A methionine stands out on this target, a LytTR family transcriptional regulator: it is the second-to-last residue of the sequence shown, a flexible, nonpolar side chain at the end of a helix. The binder is a 125-residue nanobody. All structures and binding outcomes here are computed, and none has been measured.

Target sequence: MSCDDIVYFEKKGRQAVIHTISENFKANMTTEEIWKQLDDKVFAHIHVSYIINLGHIRAIDGDEVVMDNEERLLIARSHKQNLKEKHMEFVRRMV

Starting nanobody: QVQLVESGGGSVQAGGSLRLSCAASGNISNIYRMGWFRQGPGKEREGVASILLRGGRTYYTDSVKGRFTISQDNAKNTIYLQMNSLKPEDTAMYFCAGYEYPFWYSSSSDDPDYWGRGTQVTVSS

Here is the predicted structure of the unmutated complex.
Amino acid sequence: MSCDDIVYFEKKGRQAVIHTISENFKANMTTEEIWKQLDDKVFAHIHVSYIINLGHIRAIDGDEVVMDNEERLLIARSHKQNLKEKHMEFVRRMV
Amino acid sequence: QVQLVESGGGSVQAGGSLRLSCAASGNISNIYRMGWFRQGPGKEREGVASILLRGGRTYYTDSVKGRFTISQDNAKNTIYLQMNSLKPEDTAMYFCAGYEYPFWYSSSSDDPDYWGRGTQVTVSS
């Protein structure tokens, strides 16, 4: 069984898709339920549909984040400042 | 158990370069992050650089940005620290550190799980 590293969670109705470096999985949990179990120093909401892993951000490019799996995800306006703050704090913790 | 073995330390004149290596062995499948710390004379140990082994994202303390580069060779389970434009202030014992993958639902630990024995870097003026 390969060691997977989660890139982001995507809301799909009452289910979530777990996007990893290698493959995607579907969970019988809402992203709201998943969020309650996540470390908020490592993960952040960027959109009603997306919870991302701060360690897998390749770049923040205007209104989008580019993830390590090359996907571009929209950053909702209401989440932009929080994402910048959480990413800066994450980077400080990584040194 | 995980073992981290540093090499490449030594003495160099200011402005010179050194390349440190840290080879990881043992049960390394759960190591997701590795990095370099240093401890200078009379100082507390400080982080220098780290790398997320999946994805390759790197992080640096401000005093080394633009001068030091952390990298990895996945085939050899080894990370490197290329240190250029060395200054006397970079004189320190340099330690390799490794972090085990936490439960992905729990708080990440700020403290490394594994340490090497260190390699001395001395930069003379």
């Amino acid at each position: 069984m390969s060691c997977d590293d989660i890139v982001y969670f995507e809301k799909k109705g009452r289910q979530a898709v777990i996007h990893t470096i290698s493959e995607n999985f579907k969970a019988n949990m809402t992203t709201e339920e998943i969020w309650k179990q996540l470390d908020d120093k490592v993960f952040a909401h960027i959109h009603v549909s997306y919870i991302i892993n701060l360690g897998h951000i390749r770049a923040i490019d205007g209104d989008e984040v580019v993830m390590d799996n090359e996907e571009r995800l929209l950053i909702a306006r209401s989440h932009k400042q929080n994402l910048k703050e959480k990413h800066m704090e994450f980077v400080r913790r990584m040194v | 158990q995980v073992q981290l073995v540093e090499s490449g330390g030594g003495s160099v004149q200011a402005g010179g370069s050194l390349r440190l290596s840290c080879a990881a062995s043992g049960n390394i499948s759960n190591i997701y992050r590795m990095g370099w710390f240093r401890q200078g004379p009379g100082k507390e140990r400080e982080g220098v650089a780290s790398i997320l082994l999946r994805g390759g994202r790197t992080y640096y303390t401000d005093s080394v940005k633009g001068r030091f580069t952390i990298s990895q060779d996945n085939a050899k389970n080894t990370i490197y620290l290329q240190m250029n434009s060395l200054k006397p202030e970079d004189t320190a014992m340099y330690f390799c550190a490794g972090y085990e993958y936490p439960f992905w639902y729990s708080s990440s630990s700020d403290d490394p799980d594994y340490w090497g024995r260190g390699t001395q870097v001395t930069v003379s003026s």

Residues are numbered sequentially along each chain, not by an antibody scheme. Each candidate adds mutations to the incumbent, the best nanobody so far.

## Candidate 1: D110→E

D110→E in CDR3, compared with the starting design, is predicted to reduce affinity for the target. Glutamate keeps the negative charge and adds one methylene. Neither design can be placed reliably on the target, so no contact explains the loss. D110 stays.

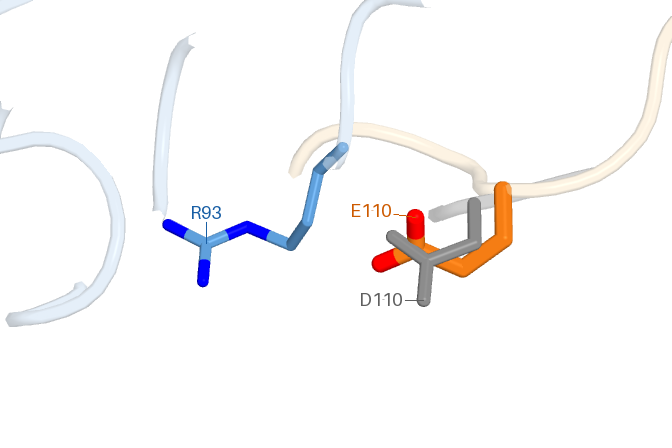
D110→E near target R93, with the old side chain in gray, the new one in orange and the target in blue. In every panel, a dashed line is a polar contact in that particular model; a bond that most other predictions lack is treated as absent in the text.

## Candidate 2: R33→Y/Y59→R

R33→Y/Y59→R, as modelled, likely disfavors complex formation. The pair moves a positive charge from CDR1 to CDR2 and an aromatic ring the other way. There is no dependable pose before or after, and the two effects cannot be separated. Both mutations are dropped.

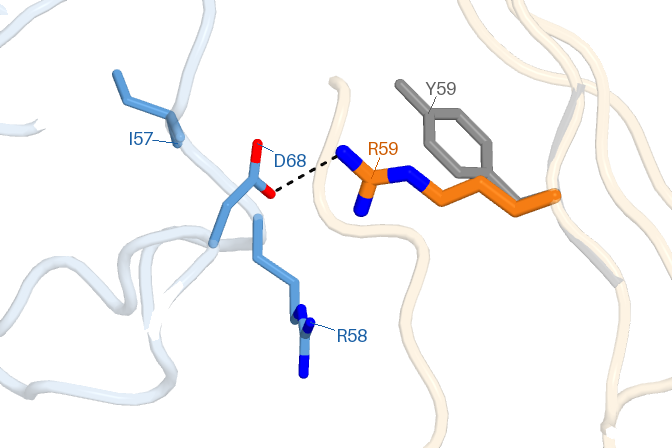
Y59→R with target I57, R58 and D68, the old binder overlaid on the new pose.

## Candidate 3: S106→F

With S106→F applied, predicted binding is reduced. A small polar CDR3 residue becomes a large hydrophobic one, but the binding mode remains uncertain and offers no explanation. Serine is retained.

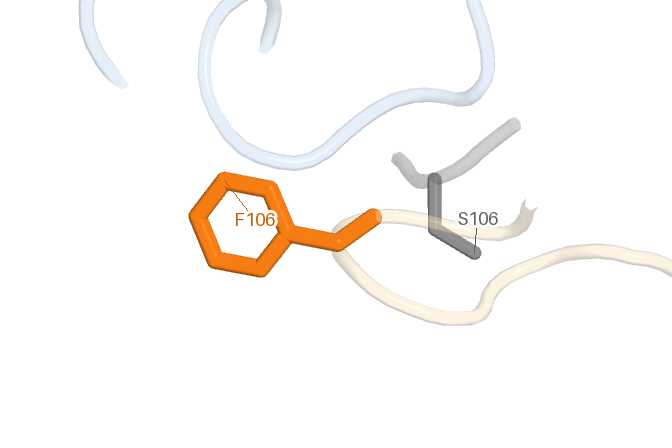
S106→F, the old binder overlaid on the new pose, with no target residue near enough to draw.

## Candidate 4: D110→Q

With D110→Q in place, the nanobody is predicted to bind the target worse. Glutamine has the length of glutamate without its charge. Since both lose to aspartate, the extra length may be unwelcome, though there is no trustworthy pose to check this against. D110 stays again.

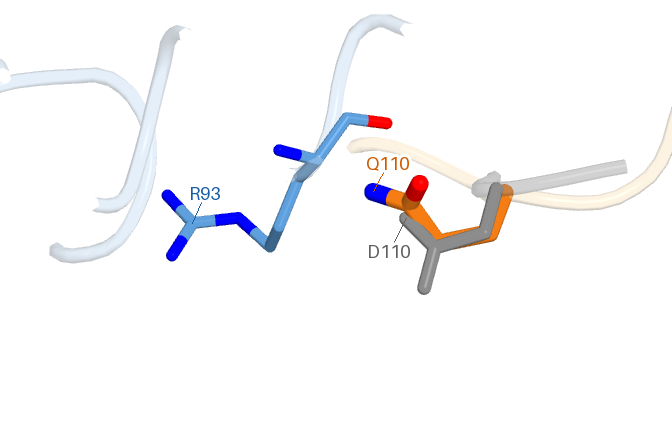
D110→Q beside target R93.

## Candidate 5: R33→K

The R33→K variant is expected to bind less tightly than the incumbent. Lysine preserves the CDR1 charge but lacks the flat guanidinium group, which can donate several hydrogen bonds at once. With the pose still unresolved, that is only a possible cause. The starting design remains the incumbent.

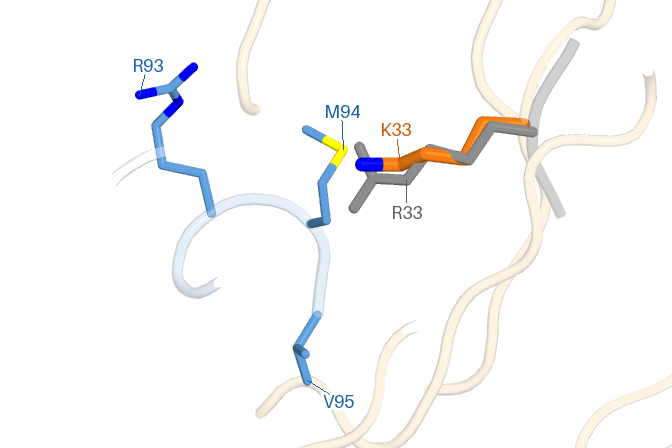
R33→K with target R93, M94 and V95.

## Candidate 6: Y101→R

Y101→R, compared with the incumbent, is predicted to enhance affinity. For the first time, the nanobody takes a well-defined position on the target. The new CDR3 arginine hydrogen-bonds to target S2, forms a salt bridge with target D4 and lies against both.

The target's N-terminal segment carries two consecutive aspartates, D4 and D5, so a long cationic side chain probably suits it better than a neutral ring. This candidate becomes the incumbent.

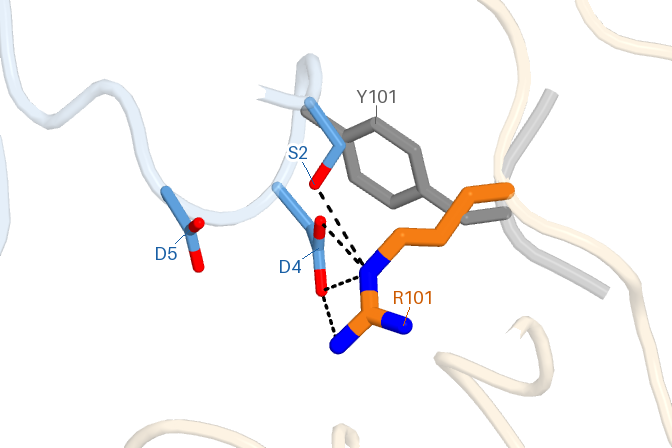
Y101→R with target S2, D4 and D5.

## Candidate 7: L52→Y/P102→L

L52→Y/P102→L is computed to disfavor complex formation strongly. In the incumbent, L52 of CDR2 rests against target G55 and M94, and P102 of CDR3 against target C3. The variant has no reliable pose. Tyrosine may be too large for the leucine's space, or replacing proline may reshape CDR3. Neither mutation is kept.

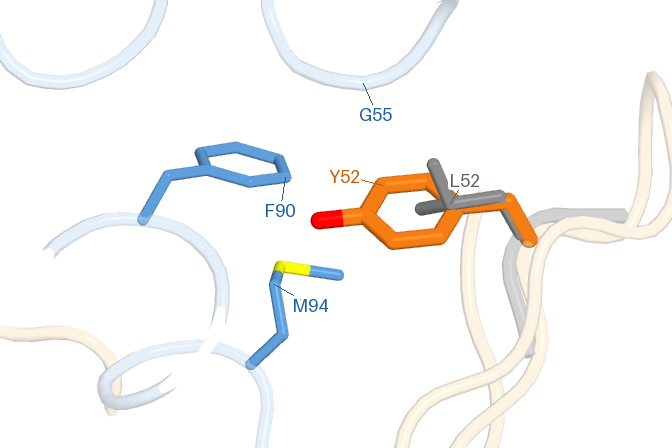
L52→Y with target G55, F90 and M94, the variant overlaid on the earlier pose.

## Candidate 8: Y32→L/D110→Y

With Y32→L/D110→Y applied, modelled binding is reduced. In CDR1, Y32 leans on target D4, whereas leucine finds no consistent partner. D110 only grazes target R93, while tyrosine there packs against both K41 and R93 of the target.

The pose also shifts. Binder F103 gains contact with target F90 and M94, and binder W104 with target D4. In exchange, binder R33 loses its hydrogen bond to the target R93 backbone, binder L52 leaves target G55, and binder R54 loses its salt bridge to target D5. The new packing apparently does not repay these losses, and the incumbent stands.

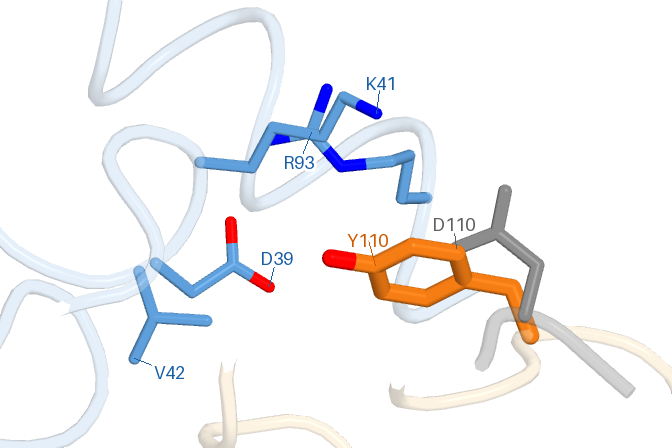
D110→Y with target D39, K41, V42 and R93.

## Candidate 9: R101→Y/Y105→F

Carrying R101→Y/Y105→F, the nanobody is predicted to bind the target worse. Restoring tyrosine at 101 trades the hydrogen bond to target S2 and the salt bridge to target D4 for a glancing contact with target C3. At CDR3 position 105, either ring lies against target Q37, and elsewhere binder R54 gains packing with target D4. The reversion is the likelier cause, in line with candidate 6. Both mutations are discarded.

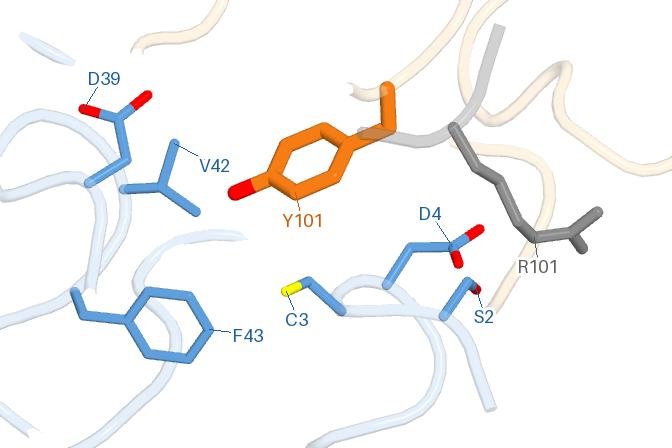
R101→Y with target residues including S2, C3 and D4.

## Candidate 10: L52→H

Taken alone, L52→H is expected to loosen binding relative to the incumbent. Leucine fits against target G55 and M94, but histidine only brushes M94. Binder R33 also loses its hydrogen bond to the target R93 backbone, and binder R57 its packing against target R58. This patch seems to prefer an aliphatic side chain to a polar ring, which would also fit candidate 7. L52 stays.

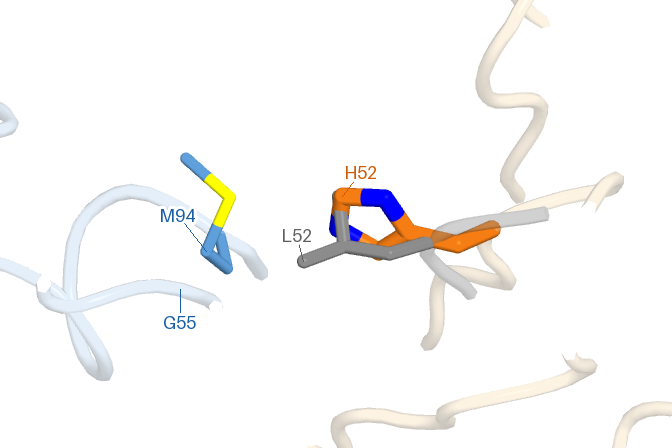
L52→H with target G55 and M94.

## Candidate 11: R33→M/W104→I

R33→M/W104→I is predicted to reduce affinity sharply. In the incumbent, R33 hydrogen-bonds to the backbone of target R93 and M94 and lies along M94. W104 in CDR3 covers a hydrophobic patch formed by target C3, I6, F9 and L38.

A methionine side chain cannot donate those bonds, and isoleucine offers much less surface than an indole. Either could explain why the variant no longer docks convincingly. Neither is carried forward.

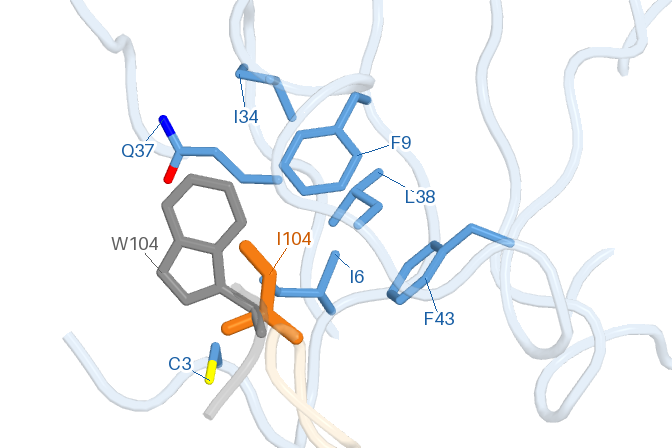
W104→I among target C3, I6, F9, I34, Q37, L38 and F43.

## Candidate 12: R57→F/R101→L

R57→F/R101→L, as modelled, disfavors complex formation by a wide margin. R57 in CDR2 forms a salt bridge with target D68 and a hydrogen bond to the target I57 backbone, although it also rests against the like-charged target R58. Binder R101 engages target S2 and D4. Two hydrophobic replacements can supply neither salt bridge, and the pose becomes uncertain. Any relief from charge repulsion appears to be outweighed, and both arginines stay.

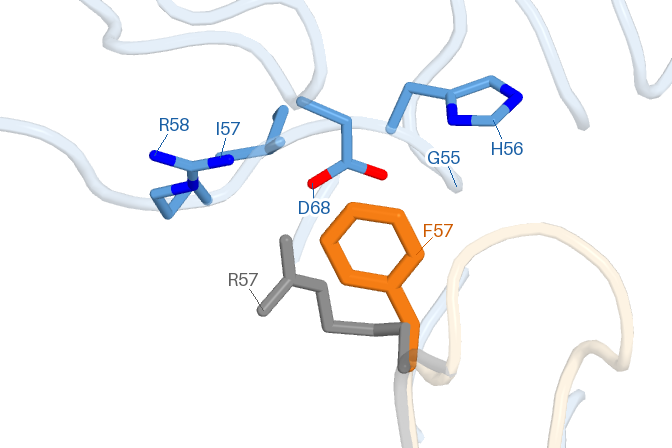
R57→F with target G55, H56, I57, R58 and D68, the variant overlaid on the earlier pose.

## Candidate 13: D110→N

With D110→N applied, predicted binding is roughly maintained. Aspartate hardly reaches target R93, while the similarly sized, neutral asparagine packs against it and hydrogen-bonds to its backbone. These contacts bring no clear benefit, perhaps because a weak charge attraction is given up in return. The incumbent keeps D110.

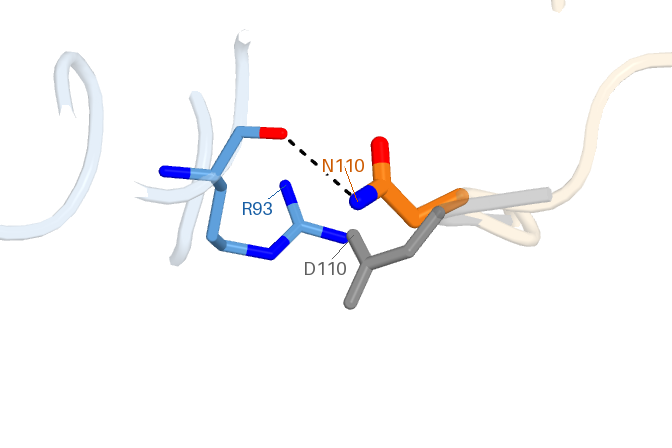
D110→N beside target R93.

## Candidate 14: Y59→I/S107→G

With Y59→I/S107→G in place, the nanobody is predicted to bind far worse. Y59 in CDR2 lies across F90, V91 and M94 on the target's C-terminal helix, while S107 in CDR3 just skims target D39. The variant cannot be placed with confidence. Losing the ring is the more obvious suspect, but glycine could also loosen CDR3. The pair is dropped.

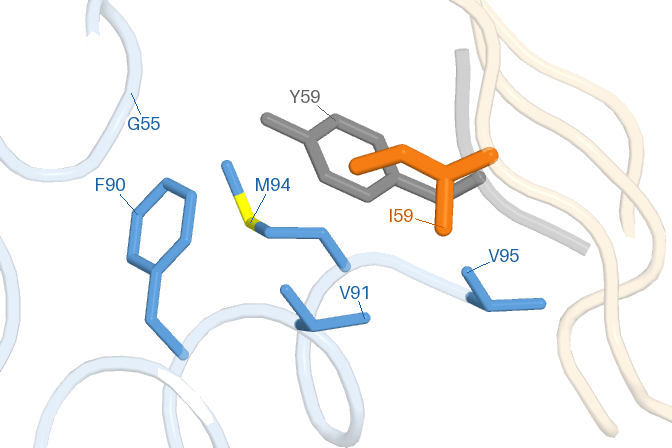
Y59→I with target G55, F90, V91, M94 and V95.

## Candidate 15: Y59→W

The Y59→W variant is expected to bind less tightly than the incumbent. Tyrosine's fit against target F90, V91 and M94 gives way to an ill-defined pose. Aromatic character alone seems insufficient, and the larger indole may not match this helix face. Y59 stays.

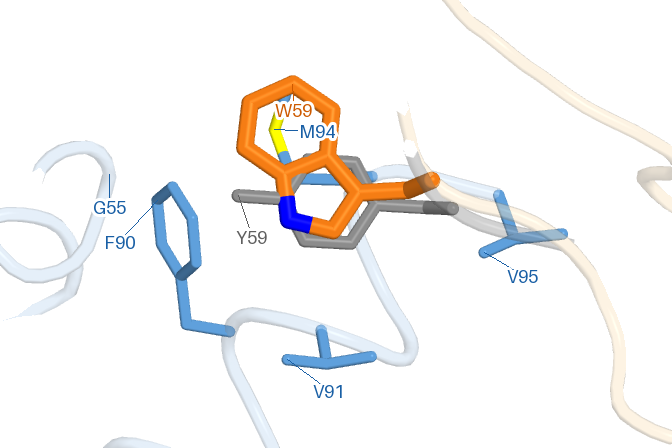
Y59→W with target G55, F90, V91, M94 and V95.

## Candidate 16: G55→L/Y59→N

G55→L/Y59→N, compared with the incumbent, is predicted to reduce affinity greatly. The binder's G55, in CDR2, has only marginal contact with target D68, whereas Y59 covers nonpolar helix surface that a small amide would match poorly. The variant has no dependable pose. Every replacement of Y59 so far accompanies a loss, which points toward the asparagine, but the leucine is not tested alone. Neither is kept.

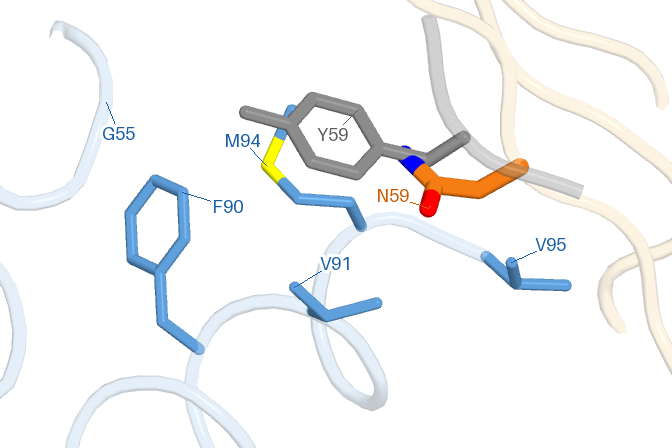
Y59→N with target G55, F90, V91, M94 and V95.

## Candidate 17: G55→Y/Y105→G

G55→Y/Y105→G is computed to favor complex formation. Where the binder's glycine scarcely meets target D68, Y55 packs against target I21 and H56 and hydrogen-bonds to target D5. Removing the ring at 105 gives up most of the contact with target Q37, while nearby binder S108 gains a backbone hydrogen bond to target K41.

The new tyrosine may fill unused surface, and glycine may let CDR3 settle differently. Their shares are unknown, and both enter the new incumbent.

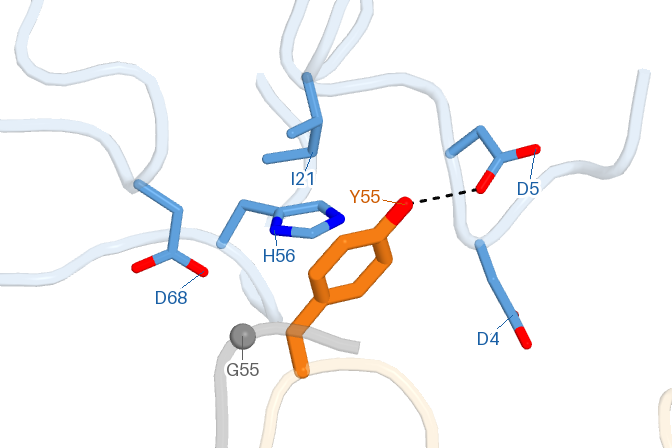
G55→Y with target D4, D5, I21, H56 and D68.

## Candidate 18: P102→V/F103→E

With P102→V/F103→E applied, predicted binding is much enhanced. In the current incumbent, neither CDR3 residue holds a steady contact. V102 now makes a backbone-to-backbone hydrogen bond with target C3, and E103 lies against target M1 and hydrogen-bonds to its backbone. Valine restores the amide hydrogen and backbone freedom that proline lacks, and glutamate offers a hydrogen-bond acceptor, so together they may help the loop pair with the target's N-terminus.

Elsewhere, binder R54 gains a salt bridge to target D4 and contact with target I21. Binder Y55 gains packing against target D68 but loses its bond to target D5. Packing is also lost between binder R101 and target D4, and between binder W104 and target C3. Both mutations are adopted, with the credit undivided.

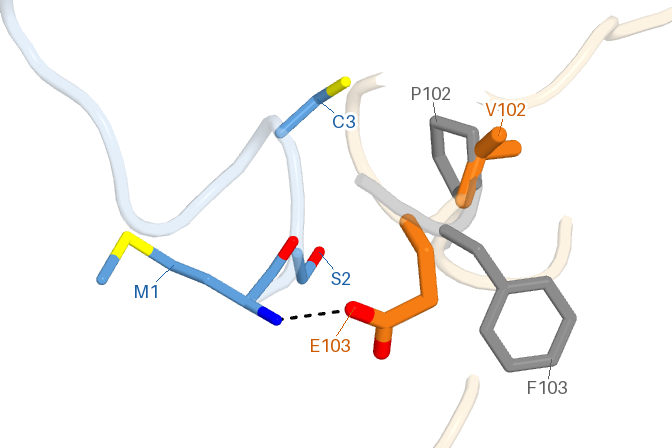
P102→V/F103→E with target M1, S2 and C3, the old binder overlaid on the new pose.

## The resulting design

Candidate 18 is the best overall, carrying G55→Y/Y101→R/P102→V/F103→E/Y105→G. It is predicted to bind far better than the starting nanobody, through a confidently modelled interface.

Final nanobody: QVQLVESGGGSVQAGGSLRLSCAASGNISNIYRMGWFRQGPGKEREGVASILLRYGRTYYTDSVKGRFTISQDNAKNTIYLQMNSLKPEDTAMYFCAGYERVEWGSSSSDDPDYWGRGTQVTVSS

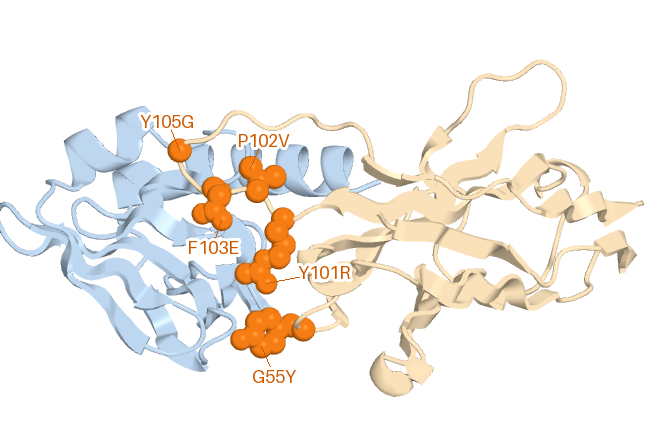
The final complex, with the target in pale blue, the binder in pale orange and side chains that differ from the start as orange spheres.

The predictions favor arginines facing the target's acidic residues. In the final model, binder R101 pairs with target D5 (having earlier paired with D4), binder R54 with target D4 and D5, and binder R57 with target D68. Of these, only R101 is supported by a single mutation.

Around target M94, they favor keeping the binder's original residues: arginine at 33 for backbone hydrogen bonds, leucine at 52 for aliphatic packing and tyrosine at 59 against the helix. Binder S50 also bonds to the M94 backbone, but is untested.

In CDR3, the favored arrangement has V102, E103 and W104 hydrogen-bonding to the target's N-terminal backbone, with the tryptophan's large ring covering target M1, I6, I34, Q37 and L38. Tyrosine at binder position 55, against target I21, H56 and D68, is favored together with glycine at 105.

The predictions argue against exchanging the interface arginines for hydrophobic residues, putting polar rings at 52, replacing Y59 or shrinking W104, though several of these warnings rest on paired mutations. None of the candidates that alter binder position 110 improves predicted binding, even when it adds contacts.